The binder covers a mostly helical surface of the molybdopterin converting factor small subunit from an unclassified Hydrogenobaculum. This patch offers a cluster of glutamates, a small alanine, an aromatic tyrosine and a polar asparagine, with lysines and loops nearby. All structures and outcomes here are computed predictions, untested by experiment.

Target sequence: MKIVYFSILKERIGAFEEFEFDGTEEELKAYLCNKYPHLCDIIKSSRFAKENEYVKEFKNSDTVFAIPPVSGG

Starting nanobody: QVQLQESGGGLVQAGDSLRLSCTTSGSISNILVTGWFRQAPGEEREFGASISRRGGLLYADSVKGRFTISRDNAKNTVYLQMNSLKAEDTAVYYCAAIARTGDIPFDFESYWGQGTQVTVSS

Structure prediction before any mutation:
Amino acid sequence: MKIVYFSILKERIGAFEEFEFDGTEEELKAYLCNKYPHLCDIIKSSRFAKENEYVKEFKNSDTVFAIPPVSGG
Amino acid sequence: QVQLQESGGGLVQAGDSLRLSCTTSGSISNILVTGWFRQAPGEEREFGASISRRGGLLYADSVKGRFTISRDNAKNTVYLQMNSLKAEDTAVYYCAAIARTGDIPFDFESYWGQGTQVTVSS
Repeated sequence: MKIVYFSILKERIGAFEEFEFDGTEEELKAYLCNKYPHLCDIIKSSRFAKENEYVKEFKNSDTVFAIPPVSGG
Repeated sequence: QVQLQESGGGLVQAGDSLRLSCTTSGSISNILVTGWFRQAPGEEREFGASISRRGGLLYADSVKGRFTISRDNAKNTVYLQMNSLKAEDTAVYYCAAIARTGDIPFDFESYWGQGTQVTVSS
């Protein structure tokens, strides 16, 4: 899987990250919250999208866009 | 609730190997991922490796090729095999898990062990 990070996630983590992953959005958020515990609140609030589509499960072959919320309120 | 207990730390020589264990108890069916972190004196806690419930592996670049994470589900234990240890690997090693707090998806929390000391003498 390739994750492309935007905004604050890009600033804190980097432009993208590659790793082996298959699973649900919850499992992906848990995986990233374990790796980046001080970013977990942002990760939980972020949208994870494949090619502008909502999907129930992500596959290892996917490119996924991690989009944090733009309005903090 | 999930409880984690690390073991297997100690004093070793440079070049040695050591295997850490993280035993989980409580609501273990709620665990989504378990990982290892380390904190050297005067430094921030650093991610090392993780293993997901589905068996997916993730490693930090700093430990790839020398450290291996694995799991024994019969023992509810996650291992960190550390090979070719160096003085700079000296740290307190923490086990951490992300687990659901209930039946509602995305309602998960972090749980941490107390840490185990690894000291590598040159």

Residues are numbered sequentially along each chain, without an antibody numbering scheme. The nanobody starts with all three binding loops engaged: CDR1 lies over target A30, CDR2 meets target Y31 and E27, and CDR3 reaches from target E25 to K44. This design is the first running best.

## Variant 1

What happens when I98V shortens one CDR3 side chain and F108Y adds a hydroxyl to another? The result is a predicted loss. In the starting design both residues touch target A30 and C33, but the variant cannot be placed reliably. The hydroxyl may suit that nonpolar contact poorly, though neither replacement is tested alone.

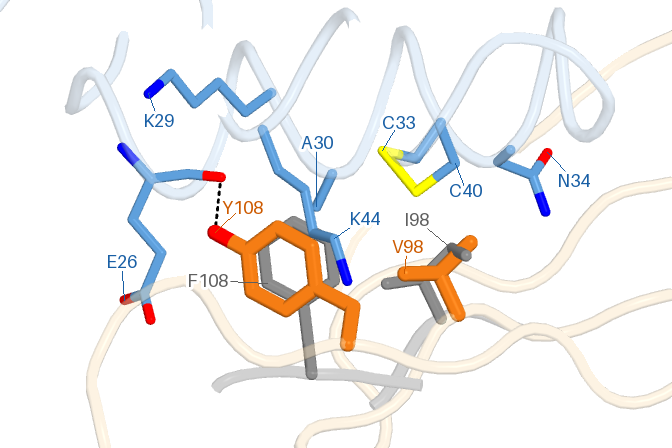
Binder I98V and F108Y near target A30, C33 and K44, with old side chains gray, new ones orange and target residues blue. Each close-up shows one of several predicted models, with close polar atoms joined by dashes; only those that persist from model to model count as bonds in the text.

## Variant 2

What if I98V comes with T34V in CDR1? This brings a predicted gain, and both replacements enter the running best. Binder V98 keeps isoleucine's contacts with target A30, C33 and N34, while binder V34 newly grazes target N34. Valine is evidently acceptable at 98, which casts suspicion on F108Y in the previous variant.

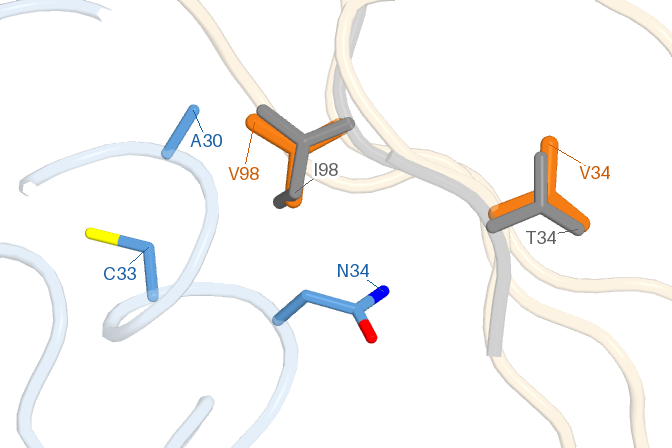
Binder T34V and I98V beside target A30, C33 and N34.

## Variant 3

How does CDR3 respond to V98L and F106V? It shows a predicted loss, with no dependable placement. Binder F106 normally rests against target E25, E26 and K29. Valine may cover less of that surface, or leucine may fit awkwardly beside target N34.

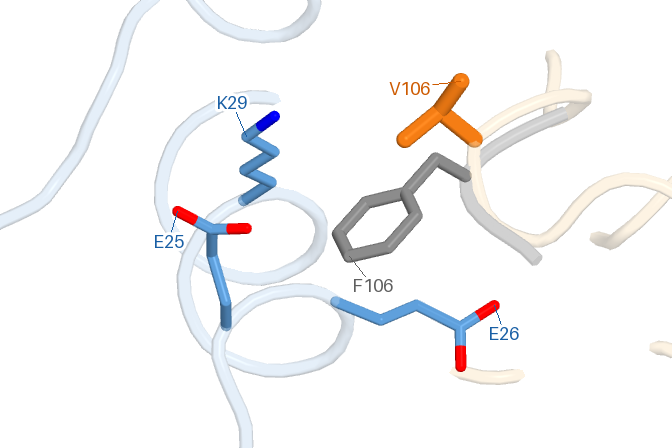
Binder F106V beside target E25, E26 and K29.

## Variant 4

What comes of G35A in CDR1 and S50G in CDR2? A predicted loss follows, and the binding arrangement becomes uncertain. Both original residues lightly touch target N34, and binder S50 also brushes target Y31. Even an added methyl may crowd this spot, although removing serine could matter too.

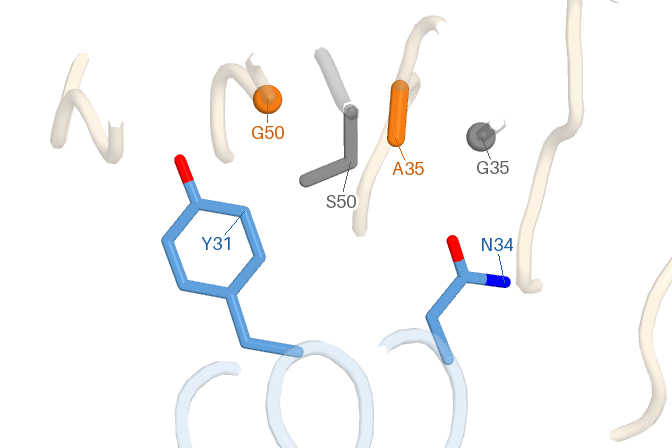
Binder G35A and S50G near target Y31 and N34.

## Variant 5

How do the bulkier G35Y in CDR1 and A96L in CDR3 fare? They give a large predicted loss. In the running best, binder G35 lies next to target N34, which makes a backbone hydrogen bond with binder A96. The variant has no trustworthy placement, perhaps because the bulk prevents this close approach.

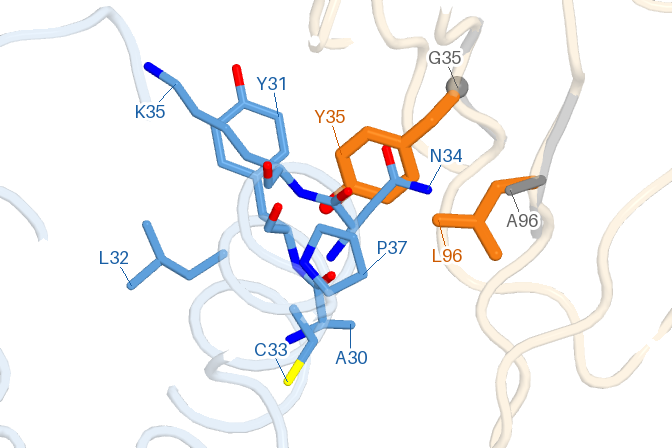
Binder G35Y and A96L, overlaid on the earlier design's pose, near target Y31, N34 and P37.

## Variant 6

What about changing charges with S50D in CDR2 and R100A in CDR3? The predicted loss is large, and no clear arrangement emerges. Alanine cannot keep binder R100's salt bridge to target E26, while aspartate would bring a charge near target Y31 and N34. Either could be costly.

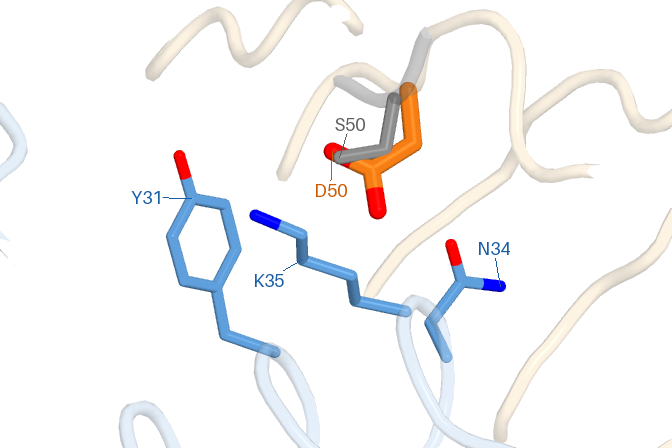
Binder S50D, overlaid on the earlier design's pose, near target Y31, N34 and K35.

## Variant 7

What do S52T in CDR2 and E109K in CDR3 do? The prediction is essentially unchanged, so neither is kept. Threonine adds only a faint touch on target Y31. Binder position 109 has no stable target contact with either charge, which may explain the tolerance.

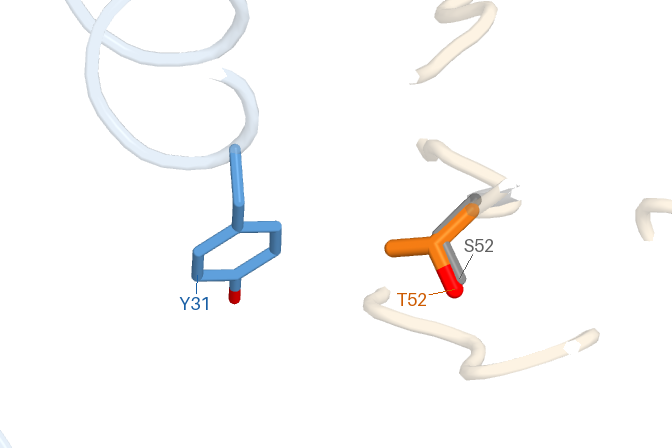
Binder S52T beside target Y31.

## Variant 8

How does L57W in CDR2 combine with V98L in CDR3? Together they produce a predicted loss. Binder L57 only skims target Y31, whereas W57 leans on target E20 and makes backbone hydrogen bonds with both. However, L98 loses contact with target N34, and the backbone bonds from binder A96 to target N34 and binder F108 to target K44 disappear. Loosening CDR3 may outweigh the new contacts.

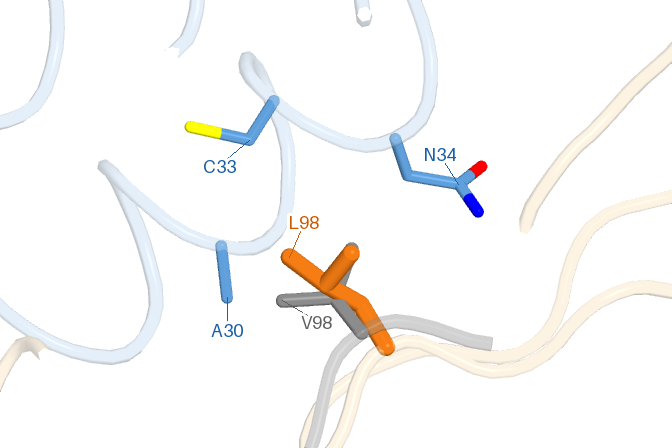
Binder V98L beside target A30, C33 and N34.

## Variant 9

What follows from L58I in CDR2 and F108M in CDR3? There is no appreciable predicted change, and the running best stays. Isoleucine keeps target Y31 and trades target K35 for F19. Methionine loses target C33 but preserves phenylalanine's other contacts, suggesting that a flexible nonpolar chain can stand in for the ring.

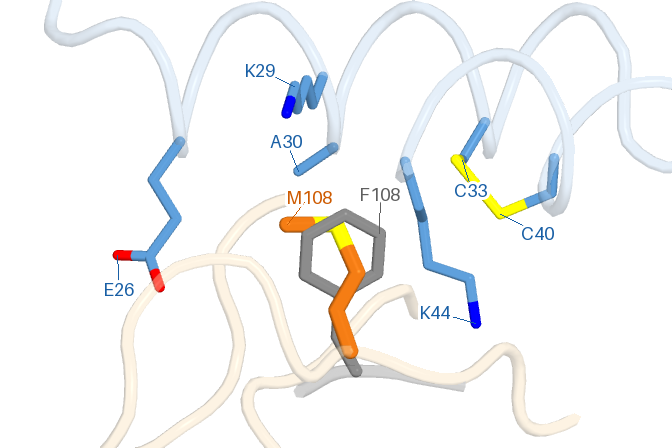
Binder F108M among target E26, K29, A30, C33 and K44.

## Variant 10

Where do G35D in CDR1 and F106W in CDR3 lead? They lead to a large predicted loss, without a reliable complex. Aspartate may force a charge into the space beside target N34, and tryptophan may overfill phenylalanine's place against target E25, E26 and K29.

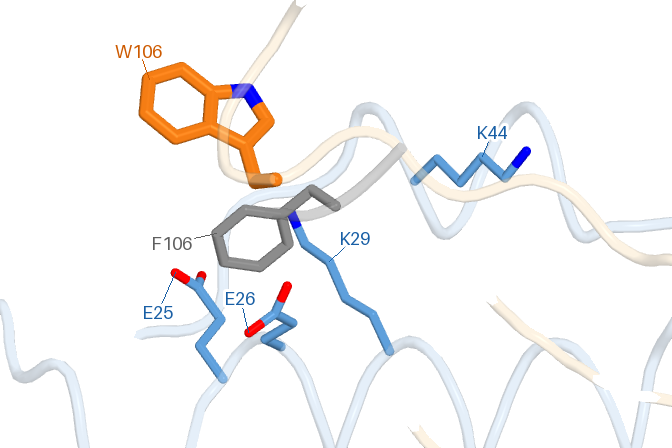
Binder F106W near target E25, E26, K29 and K44.

## Variant 11

What is the effect of L57I in CDR2 and E109V in CDR3? The prediction stays level, and neither carries forward. Isoleucine grazes target Y31 as leucine does, and binder position 109 still makes no lasting contact. Binder R54 loses its salt bridge to target E57, apparently at little cost.

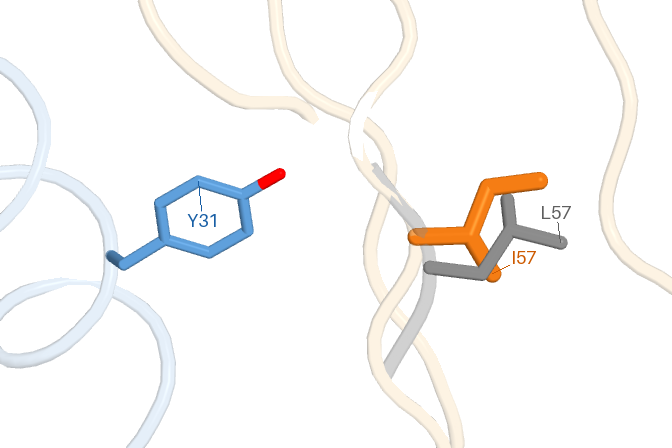
Binder L57I beside target Y31.

## Variant 12

What if two CDR3 phenylalanines change together, through F106R and F108W? A large predicted loss results, and the binder's position is unresolved. The original rings both lie against target E26 and K29. Arginine might suit the glutamate but repel the lysine, while tryptophan may be too large beside target A30 and C33.

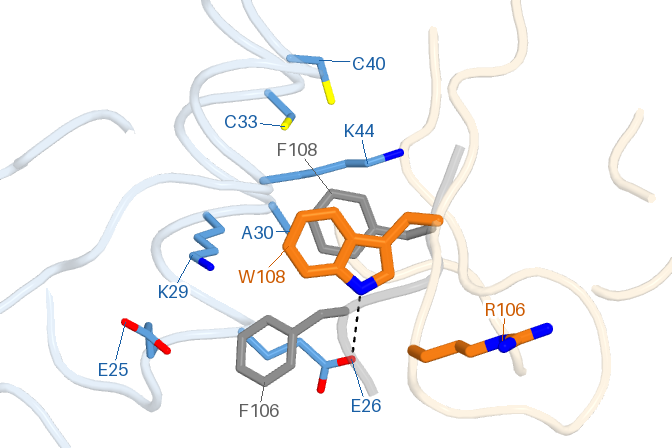
Binder F106R and F108W near target E25, E26, K29, A30 and C33.

## Variant 13

How does CDR3 take A96K and F106N? The predicted outcome is about even, leaving the running best in place. Lysine exchanges alanine's backbone bond to target N34 for light touches on target C33, N34 and P37. Of phenylalanine's partners, asparagine retains only target K29. New CDR2 contacts with target F19, G23 and Y31 may compensate.

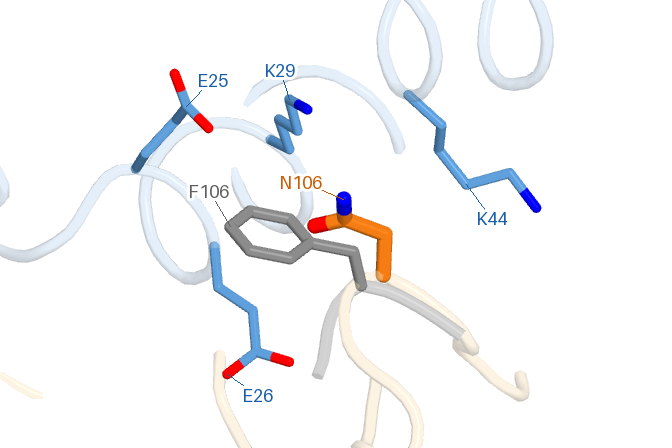
Binder F106N near target E25, E26, K29 and K44.

## Variant 14

What happens with two small polar residues in CDR2, R53S and L57T? Neither gain nor loss is predicted, and they are set aside. Binder position 53 has no persistent contact either way, and threonine brushes target E20 as well as Y31. Binder S52 and G56 gain hydrogen bonds to target Y31, possibly offsetting binder L58's lost contacts with target Y31 and K35.

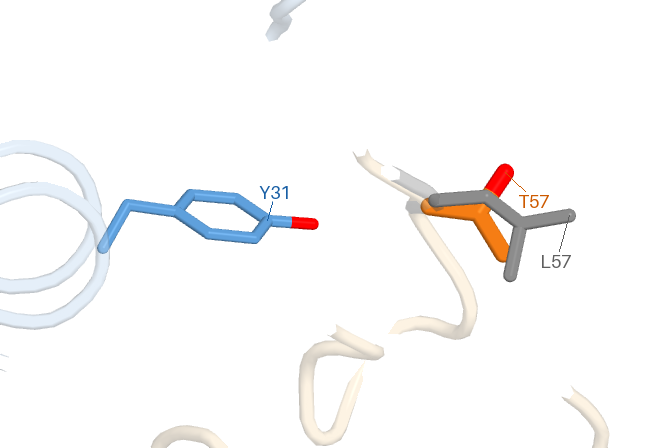
Binder L57T beside target Y31.

## Variant 15

How about L32P in CDR1 with L57G in CDR2? This pair gives a predicted loss. Proline keeps leucine's contact with target A30 but gives up target E26. Glycine still skims target Y31, while neighbouring binder L58 loses target K35. Contacts gained elsewhere seem insufficient, and both replacements could alter loop shape.

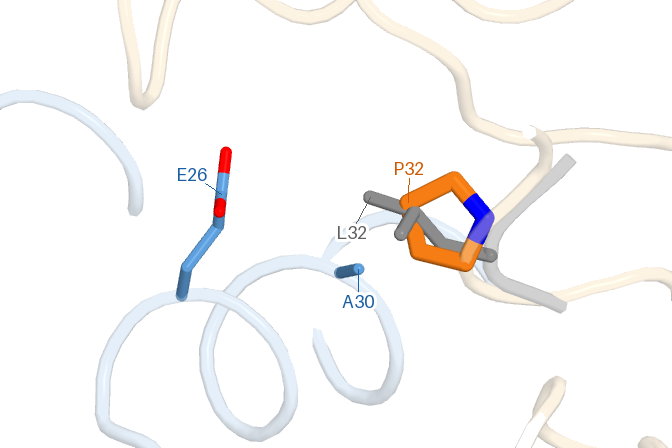
Binder L32P beside target E26 and A30.

## Variant 16

What do G56F in CDR2 and F106Y in CDR3 bring? They bring a large predicted gain and join the running best. Where glycine has no stable contact, binder F56 lies along target E20, F21 and D22 and makes a backbone hydrogen bond to target Y31. Binder Y106 preserves phenylalanine's contacts and adds a hydrogen bond to target E25. Broader coverage and a hydroxyl paired with glutamate plausibly both help, but their shares cannot be separated.

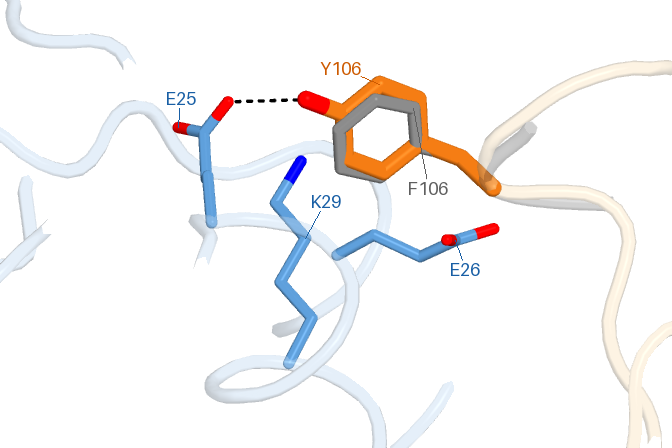
Binder F106Y beside target E25, E26 and K29.

## Variant 17

How does this design respond to G35T in CDR1 and L58V in CDR2? It suffers a large predicted loss. Threonine turns glycine's light touch on target N34 into a hydrogen bond, but binder V33 loses target Y31 and N34, and binder F37 loses target P37. Binder V58 merely brushes target E20 and Y31, where leucine nestles against target F19, Y31 and K35. The new bond seems unable to repay the lost packing.

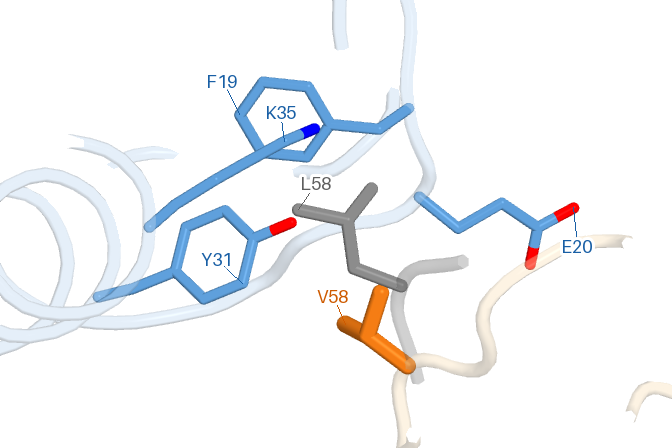
Binder L58V near target F19, E20, Y31 and K35.

## Variant 18

What if asparagine enters CDR1 and CDR2 through L32N and R54N? The outcome is a large predicted loss, with no credible placement. Binder L32 normally covers target E26 and A30, and binder R54 forms salt bridges with target E27 and E57. Asparagine offers neither the nonpolar surface nor the charge, which probably explains the result.

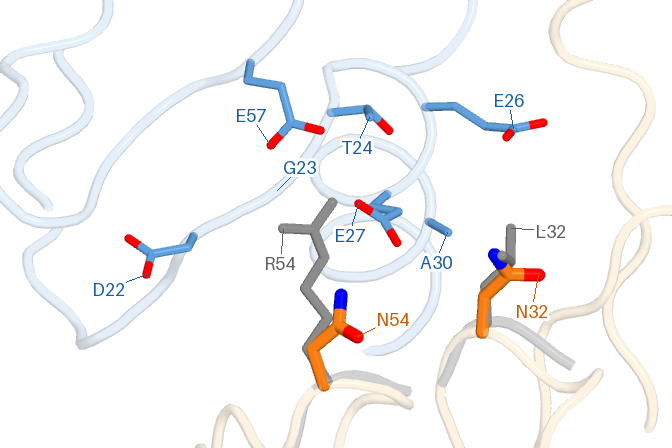
Binder L32N and R54N, overlaid on the earlier design's pose, near target E26, E27, A30 and E57.

## Variant 19

How do G35L in CDR1 and F108Y in CDR3 fare together? A large loss is predicted, and the complex is uncertain. Leucine may crowd glycine's place beside target N34, while tyrosine adds polarity to the ring that meets target A30 and C33. Either reading fits the earlier variants.

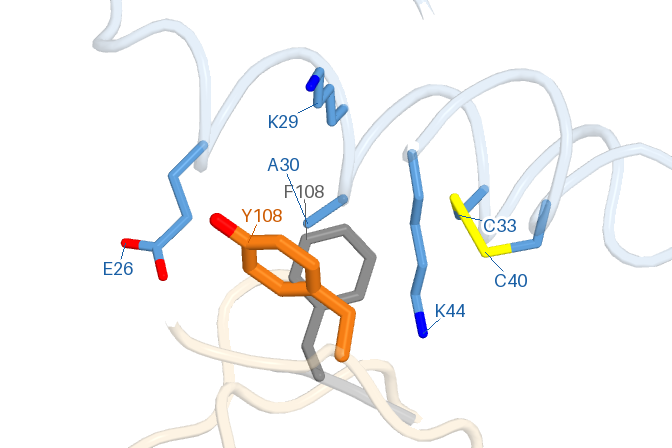
Binder F108Y, overlaid on the earlier design's pose, near target K29, A30, C33 and K44.

## What the predictions favor

The overall best is variant 16, which carries T34V, G56F, I98V and F106Y. It shows a large predicted gain over the start and a confidently modelled interface.

Its sequence: QVQLQESGGGLVQAGDSLRLSCTTSGSISNILVVGWFRQAPGEEREFGASISRRGFLLYADSVKGRFTISRDNAKNTVYLQMNSLKAEDTAVYYCAAVARTGDIPYDFESYWGQGTQVTVSS

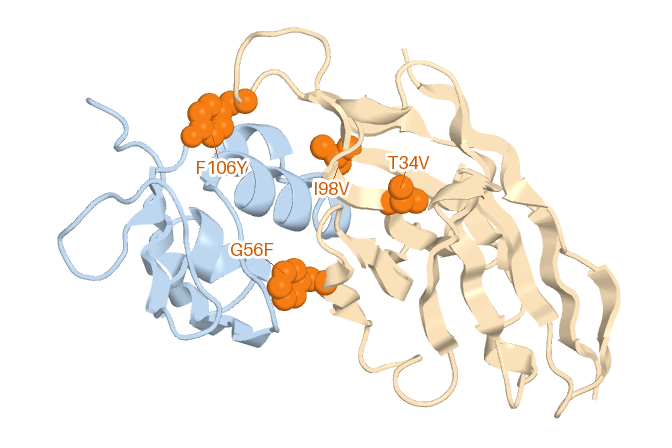
The final complex, with the target pale blue, the binder pale orange and side chains that differ from the start as orange spheres.

The predictions favor a nonpolar centre, with binder L32, V33, V98 and F108 around target A30, and binder L58 against target F19, Y31 and K35. Binder framework residues F37, F47 and W112 extend the cover over target N34, K35 and P37. Toward the acidic side, they favor the pairing of binder F56 along the target's E20 to D22 loop with binder Y106 at target E25, while binder R54 and R100 supply positive charge.

Binder positions 52, 53 and 109 accept the replacements tried, and isoleucine at 58 with methionine at 108 is tolerated. Because replacements come in pairs, the cautions are inferences: avoid leucine at 98, tyrosine or tryptophan at 108, and giving up L32 or the salt-bridging arginines. Most consistently, the predictions favor keeping glycine at binder position 35, next to target N34, since every variant with a side chain there shows a predicted loss.